The target was the gamma-butyrobetaine hydroxylase-like N-terminal domain-containing protein.

Target sequence: MLSNDLASAGVSAMPSPPKLRQLERRETDMVLRWKDDSEHTLTYVEMRYWCPCANCKPRREVASRAKALRDEIDRLRNEKPKAENVGGYGIRFTFNSGCNSGIWSTDRLHAIATGSPEPDSL

Starting nanobody, numbered sequentially along the chain: QVQLQESGGGLVQAGGSLRLSCAASGSVEGLYNMGWYRQAPGKEREFVAAINIFGRTNYADSVKGRFTISRDNAKNTVYLQMNSLKPEDTAVYYCAVRELVTSKFRYWGQGTQVTVSS

The predicted pose of the binder on its target:
Amino acid sequence: MLSNDLASAGVSAMPSPPKLRQLERRETDMVLRWKDDSEHTLTYVEMRYWCPCANCKPRREVASRAKALRDEIDRLRNEKPKAENVGGYGIRFTFNSGCNSGIWSTDRLHAIATGSPEPDSL
Amino acid sequence: QVQLQESGGGLVQAGGSLRLSCAASGSVEGLYNMGWYRQAPGKEREFVAAINIFGRTNYADSVKGRFTISRDNAKNTVYLQMNSLKPEDTAVYYCAVRELVTSKFRYWGQGTQVTVSS
């Protein structure tokens, strides 16, 4: 519930997101269950678009490149990624196709899953 | 440059419904988030609902379950279906959009009045 307010308000001084309790990978999306008992769904298409890697992030900063990135992702098959913990605070997702070089913080996952207006500011 | 045109506001009795529309024109290829804010007299503008280009929706707690946001990407139009309206929903409703390429730009419409009578 708090996550919806954060995304909608665009307020940068919001409280820290809850810690991730469970990640369930489904056919086309994943369910993120948080320690505050909130639950959100994130599609793999949206995840691929918001990949935090050095190749993807600059593409989102220019309109034509962002559109090209989106079109590229739309041509990829939905597939369940492998997920590997990185330290205590990050997750590497591996898809059989496309980019898999970014490591996701759980704060970034929460921001994307709740519709944050400024995901790259995290 | 993005121009926003809201429509669908008006007067409705409590328990009734309204559907707001907001059409975006101009440089629309980069629009990422489209949504609605509202401002009642004497209060700060508050978030109501938003939908991104991927279809992910977010709602303020006060409207969750009663309001539904949707968008037609082909028409660059966002809709807000407002059901079970209450007098406290009375406000000027503003359409807002954000560009895909930068989070720094946000465009606002002129607003449409929604009045819910008891």

Every structure and every effect described here, whether a gain, a loss or no change, was estimated by computation rather than measured.

## Variant 1: position 105

The change F105->K in the binder's CDR3 was predicted to improve binding. Neither phenylalanine nor lysine made a lasting contact with the target, so direct contacts did not explain the gain, although the binder shifted its position. This variant became the current lead, and K105 was carried forward.

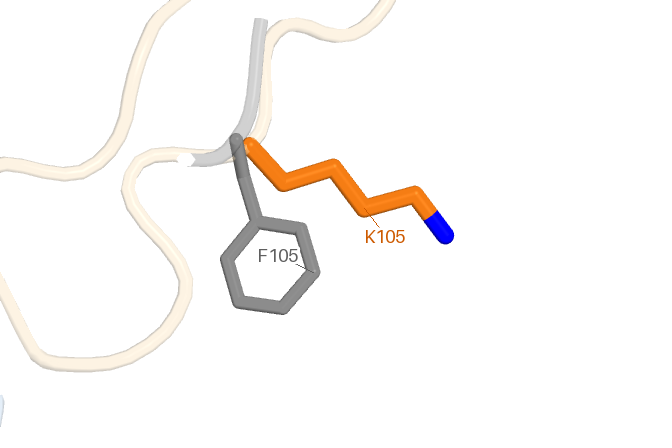
F105->K is shown with the old side chain in gray and the new one in orange; target residues, blue in the close-ups, lie too far away to appear here. Here and below, any dashes link polar atoms that lie close in one sampled model; some don't hold up in repeat predictions, and the text doesn't count them.

## Variant 2: positions 29, 54 and 98

Together, E29->D + F54->M + R98->W were expected to hurt badly. In the current lead, F54 of CDR2 lay against the target's V45, E46, Y49 and R70, while E29 of CDR1 rested on target K67. R98 of CDR3 only grazed the target. The variant could not be placed reliably. Losing the aromatic ring was a plausible cause, but no change was isolated.

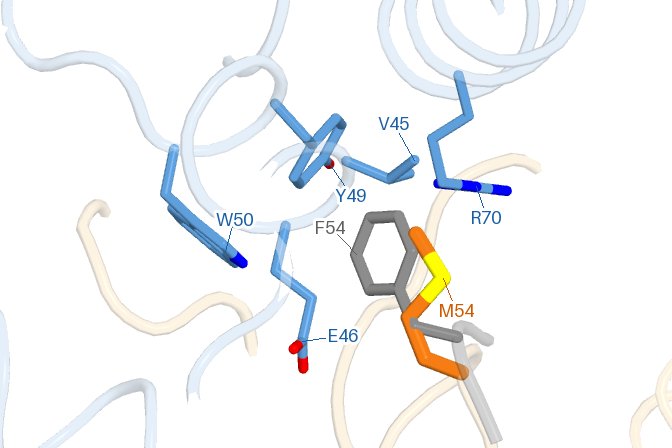
F54->M is shown with target residues V45, E46, Y49, W50 and R70.

## Variant 3: position 56

R56->M was predicted to impair binding severely. This CDR2 arginine had formed a salt bridge with target E46 and hydrogen bonds to the backbone of target T41 and A113. Methionine is long and flexible but supplies neither positive charge nor side-chain hydrogen-bond donors, which probably explained why no dependable model of the complex emerged.

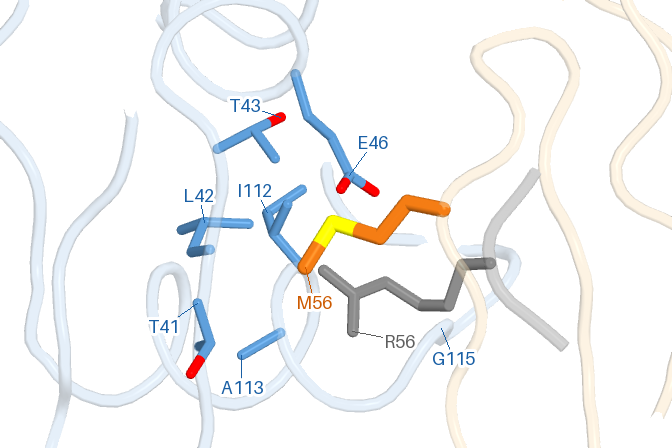
R56->M is shown among target residues including T41, E46 and A113.

## Variant 4: positions 53, 56 and 98

A large loss of binding was predicted for I53->A + R56->E + R98->G, and the binder's placement became uncertain. Alanine shortened the CDR2 side chain that had leaned on target R70, while glycine removed R98's side chain altogether. Glutamate put a negative charge where arginine had paired with target E46. That reversal was a likely cause, though the other changes could have contributed.

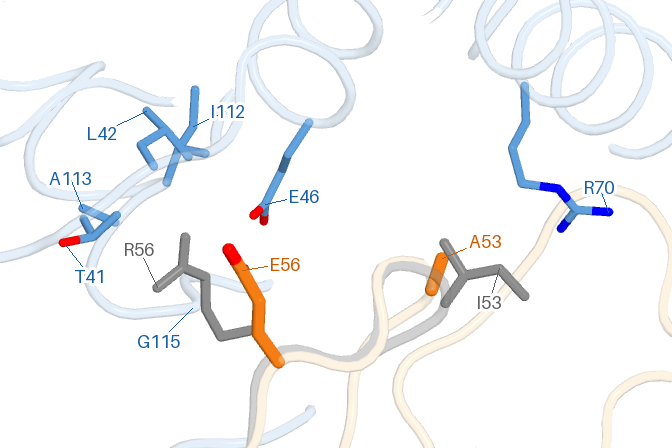
R56->E + I53->A are overlaid on the earlier pose, near target E46, R70 and A113.

## Variant 5: position 98

On its own, R98->S was expected to hurt. The arginine had brushed the target's L2, S3, N4, P117 and E118, whereas serine kept no lasting contact, and the binder shifted. A long, positive side chain may have been useful for reaching these loops and complementing their acidic residues.

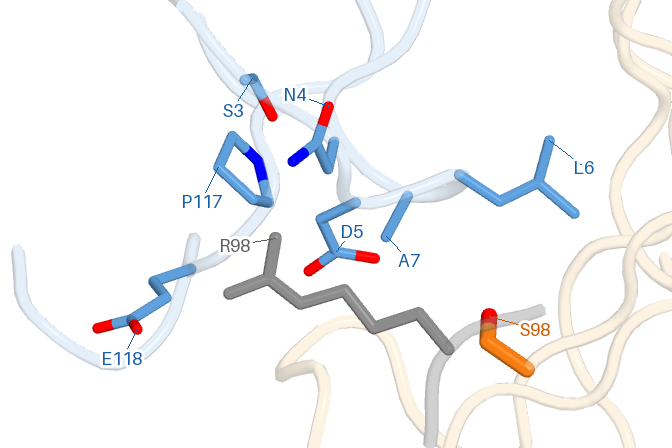
R98->S is shown with target residues including S3, N4, D5, P117 and E118.

## Variant 6: position 54

F54->K was predicted to impair binding greatly, leaving no trustworthy arrangement of the two proteins. Phenylalanine had offered a flat, nonpolar face to target V45, E46, Y49 and R70. Lysine might in principle have paired with that glutamate, but a flexible, charged chain was apparently a poor substitute for the ring.

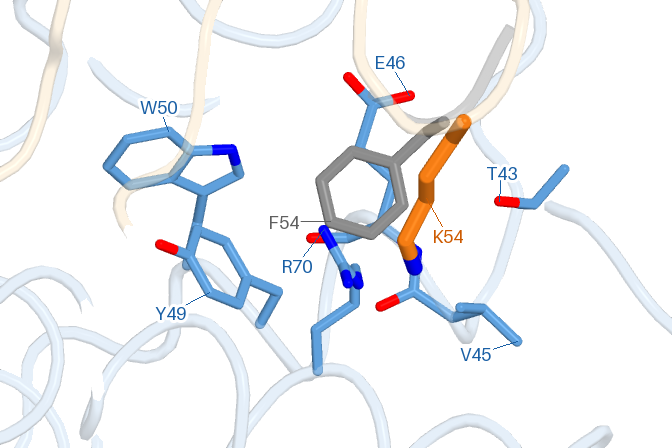
F54->K is overlaid on the earlier pose, beside target V45, E46, Y49 and R70.

## Variant 7: positions 32, 54 and 101

The combination Y32->K + F54->Y + V101->L was expected to hurt considerably. Y32 of CDR1 had both rested against target W50 and hydrogen-bonded to it, and V101 of CDR3 had covered target E61, V62 and A63. The variant yielded no reliable complex. Since Y32 lost its ring at the same time, the result did not establish whether position 54 could tolerate tyrosine's hydroxyl.

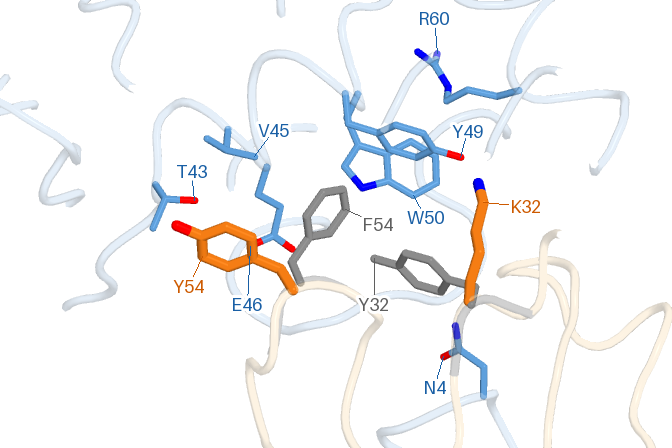
F54->Y + Y32->K are overlaid on the earlier pose, with target residues including E46, Y49 and W50.

## Variant 8: position 29

The charge reversal E29->K was predicted to impair binding. Glutamate had lain against target K67, but lysine only skimmed it, perhaps because like charges repelled. As the binder moved, its R56 gained contact with target G115 and its N52 lost a hydrogen bond to target E46.

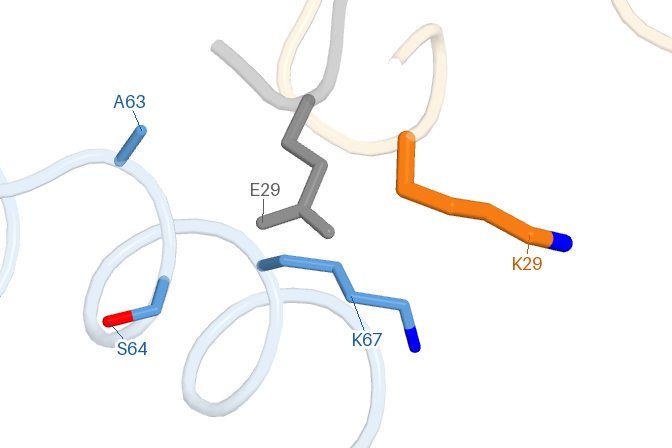
E29->K is shown near target A63, S64 and K67.

## Variant 9: positions 54, 98 and 106

With F54->R + R98->N + R106->Q, binding was predicted to be greatly impaired, and the docking was unresolved. The binder lost its ring against target V45 and Y49, along with two lightly engaged CDR3 arginines, of which R106 had grazed target S3 and D5. The result fitted a need for phenylalanine at 54 without isolating it.

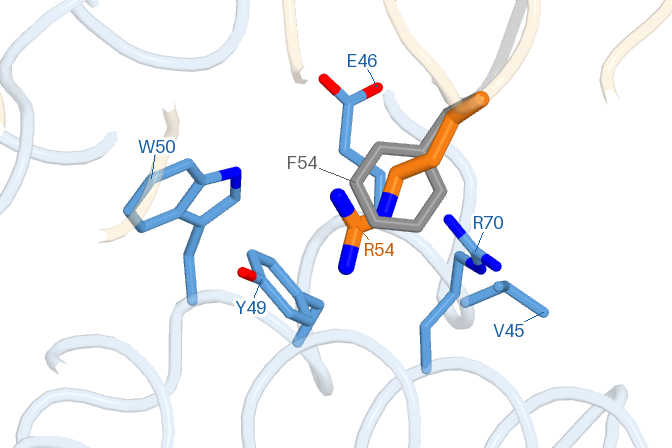
F54->R is overlaid on the earlier pose, next to target V45, E46, Y49 and R70.

## Variant 10: position 56

R56->A was expected to hurt sharply. A methyl group could not replace the salt bridge to target E46 or the hydrogen bonds to the target backbone, and no convincing complex was found. Long and short nonpolar replacements had now fared alike, suggesting that arginine's charged tip was what mattered.

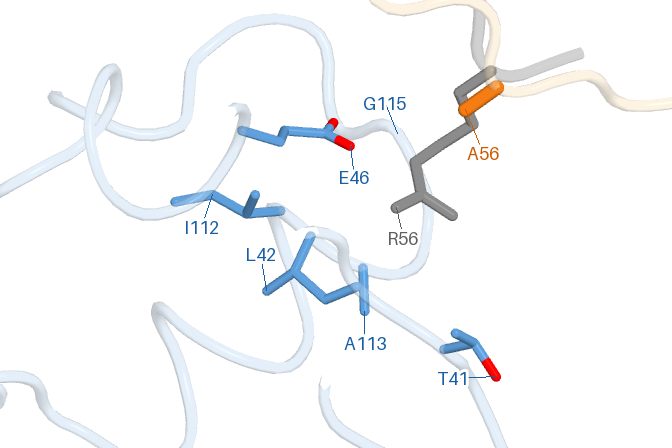
R56->A is shown with target residues including T41, E46, I112 and A113.

## Variant 11: positions 30, 50 and 101

G30->A + A50->L + V101->F were predicted to impair binding. In CDR1, A30 made firmer contact with target A63 than glycine had. In CDR2, A50 had grazed target N4, and L50 grazed target G115 instead. The bulky F101 kept contact with target E61 but lost V62 and A63, a possible source of the decline. A new hydrogen bond from binder N58 to the backbone of target T114 did not rescue the variant.

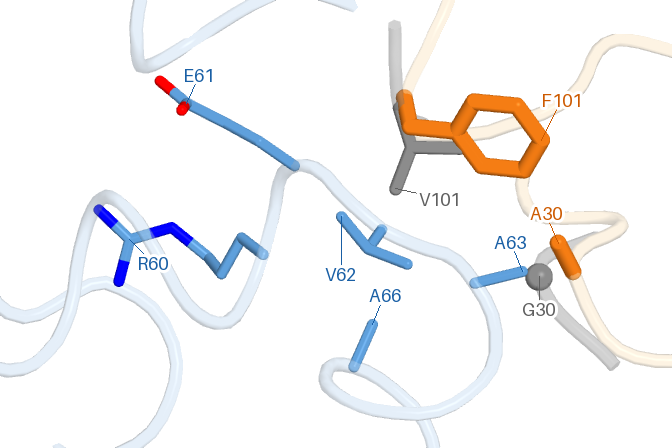
V101->F + G30->A are shown with target R60, E61, V62, A63 and A66.

## Variant 12: positions 52, 102 and 104

N52->D + T102->S + K104->N were expected to hurt a great deal, and the binding geometry became unreliable. N52 of CDR2 had hydrogen-bonded to target E46, which aspartate might repel. In CDR3, T102 had only brushed target E61, but K104 had formed a salt bridge with target E118. Either charge change could have been costly on this acidic surface.

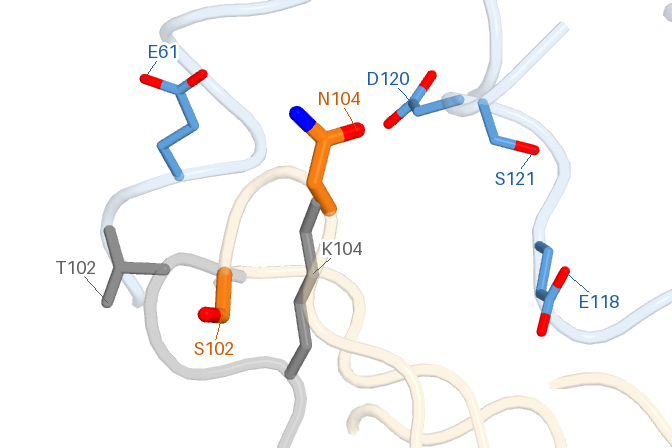
T102->S + K104->N are shown near target E61, E118, D120 and S121.

## Variant 13: position 30

The single change G30->V was predicted to impair binding. Valine settled against target A63, which glycine had scarcely reached, and the binder shifted. The contacts did not explain the loss, but they illustrated that closer contact at one spot need not favor the whole complex.

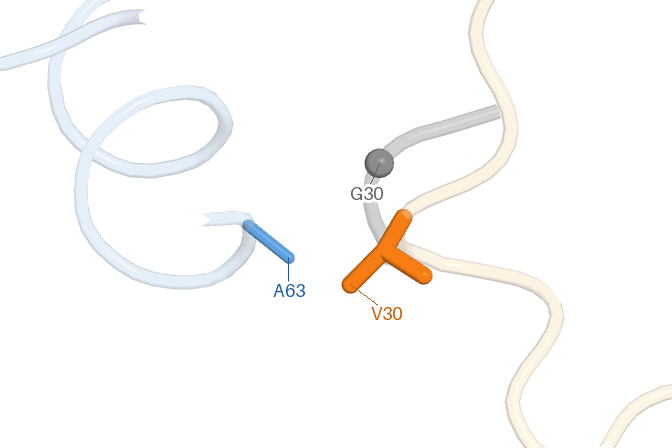
G30->V is shown beside target A63.

## Variant 14: position 52

N52->M was predicted to leave binding about the same. The hydrogen bond to target E46 gave way to glancing contacts with target E46, A113 and G115. The binder moved, bringing its F54 against target I73 and D74 and its R56 against target T43. Either the hydrogen bond contributed little or these contacts compensated. The current lead still carried only F105->K.

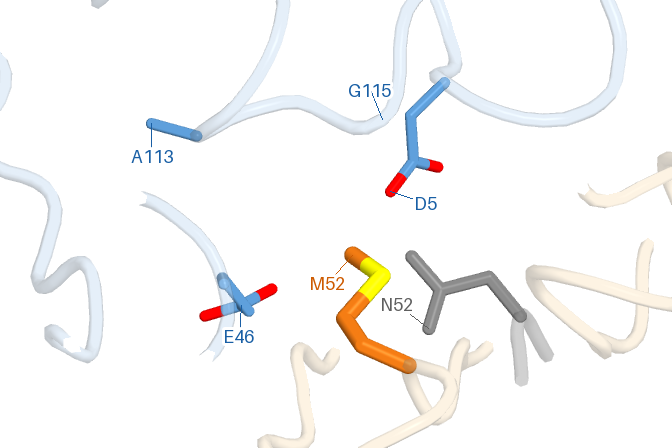
N52->M is shown with target D5, E46, A113 and G115.

## Variant 15: position 54

A steep loss of binding was predicted for F54->H, which gave no credible complex. Histidine kept an aromatic ring, but a smaller and more polar one. The patch formed by target V45, E46, Y49 and R70 therefore seemed to need phenylalanine's particular size and nonpolar character.

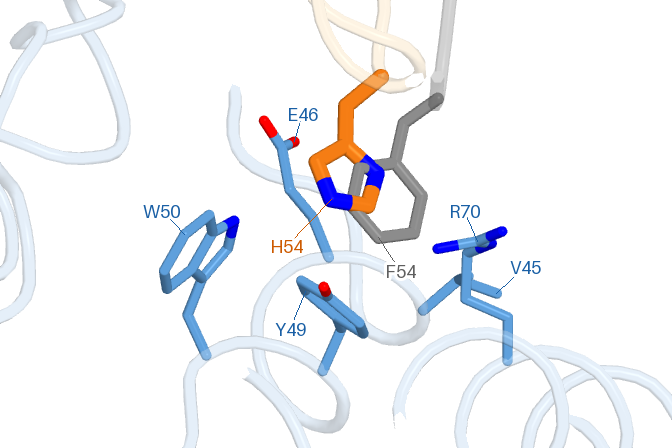
F54->H is shown among target V45, E46, Y49, W50 and R70.

## Variant 16: positions 30, 58 and 101

G30->I + N58->I + V101->N were predicted to improve binding greatly. Where glycine had only grazed target A63, I30 lay against A63, A66 and K67. In CDR2, I58 rested on target G115, firming up asparagine's faint contact. N101 left valine's site on target E61, V62 and A63 to sit against W50 and hydrogen-bond to the backbone of P117, something valine's side chain could not do.

The binder shifted, with its E29 moving from target K67 to A63 and its R106 meeting target N4. No change could be credited alone, particularly as valine at 30 had been unfavorable. All three were kept.

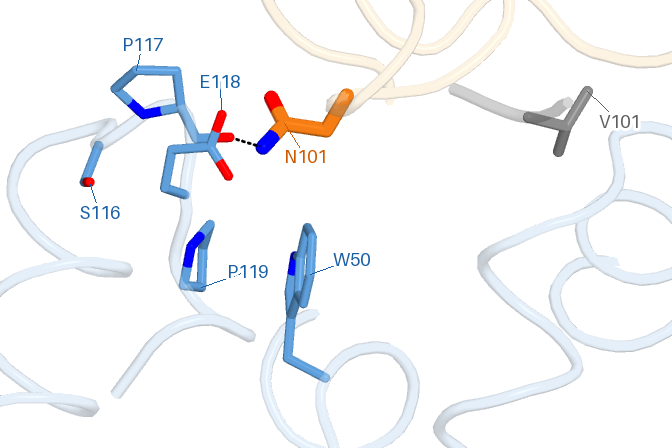
V101->N is shown with the old binder overlaid on the new pose, near target W50, S116, P117, E118 and P119.

## The resulting design

Variant 16 was the best design overall, carrying G30->I + N58->I + V101->N + F105->K. It was predicted to bind far better than the starting nanobody, and its interface was modelled with confidence.

Final sequence: QVQLQESGGGLVQAGGSLRLSCAASGSVEILYNMGWYRQAPGKEREFVAAINIFGRTIYADSVKGRFTISRDNAKNTVYLQMNSLKPEDTAVYYCAVRELNTSKKRYWGQGTQVTVSS

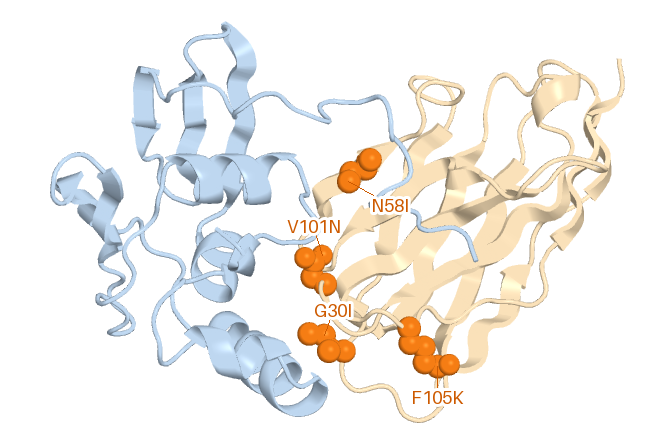
The final complex is shown with the target in pale blue, the binder in pale orange and the changed side chains as orange spheres.

## What the predictions favored

The clearest preferences lay in CDR2. The predictions favored phenylalanine at binder position 54, against target V45, E46, Y49 and R70, and arginine at 56, pairing with target E46 and hydrogen-bonding to the backbone of T41, I112 and A113. Binder position 52 was more forgiving and accepted methionine.

Around this core, the best design placed binder Y32 against target Y49 and W50, I53 against target R70, and L100 over target E61, V62 and A63. Binder R98 formed a salt bridge with target D5, while binder N33, Y37 and R106 hydrogen-bonded to the same N-terminal stretch. Nonpolar isoleucines at binder positions 30 and 58 were favored as a set with a polar asparagine at 101. Lysine was preferred to phenylalanine at 105, without any direct contact to explain it.

The predictions argued against replacing binder F54 or R56, shortening R98 to serine, putting a positive charge at 29 near target K67, or adding valine alone at 30. More tentatively, because the changes came in groups, they also discouraged lysine at binder position 32, aspartate at 52, bulkier nonpolar residues at 101 and loss of the positive charge at 104.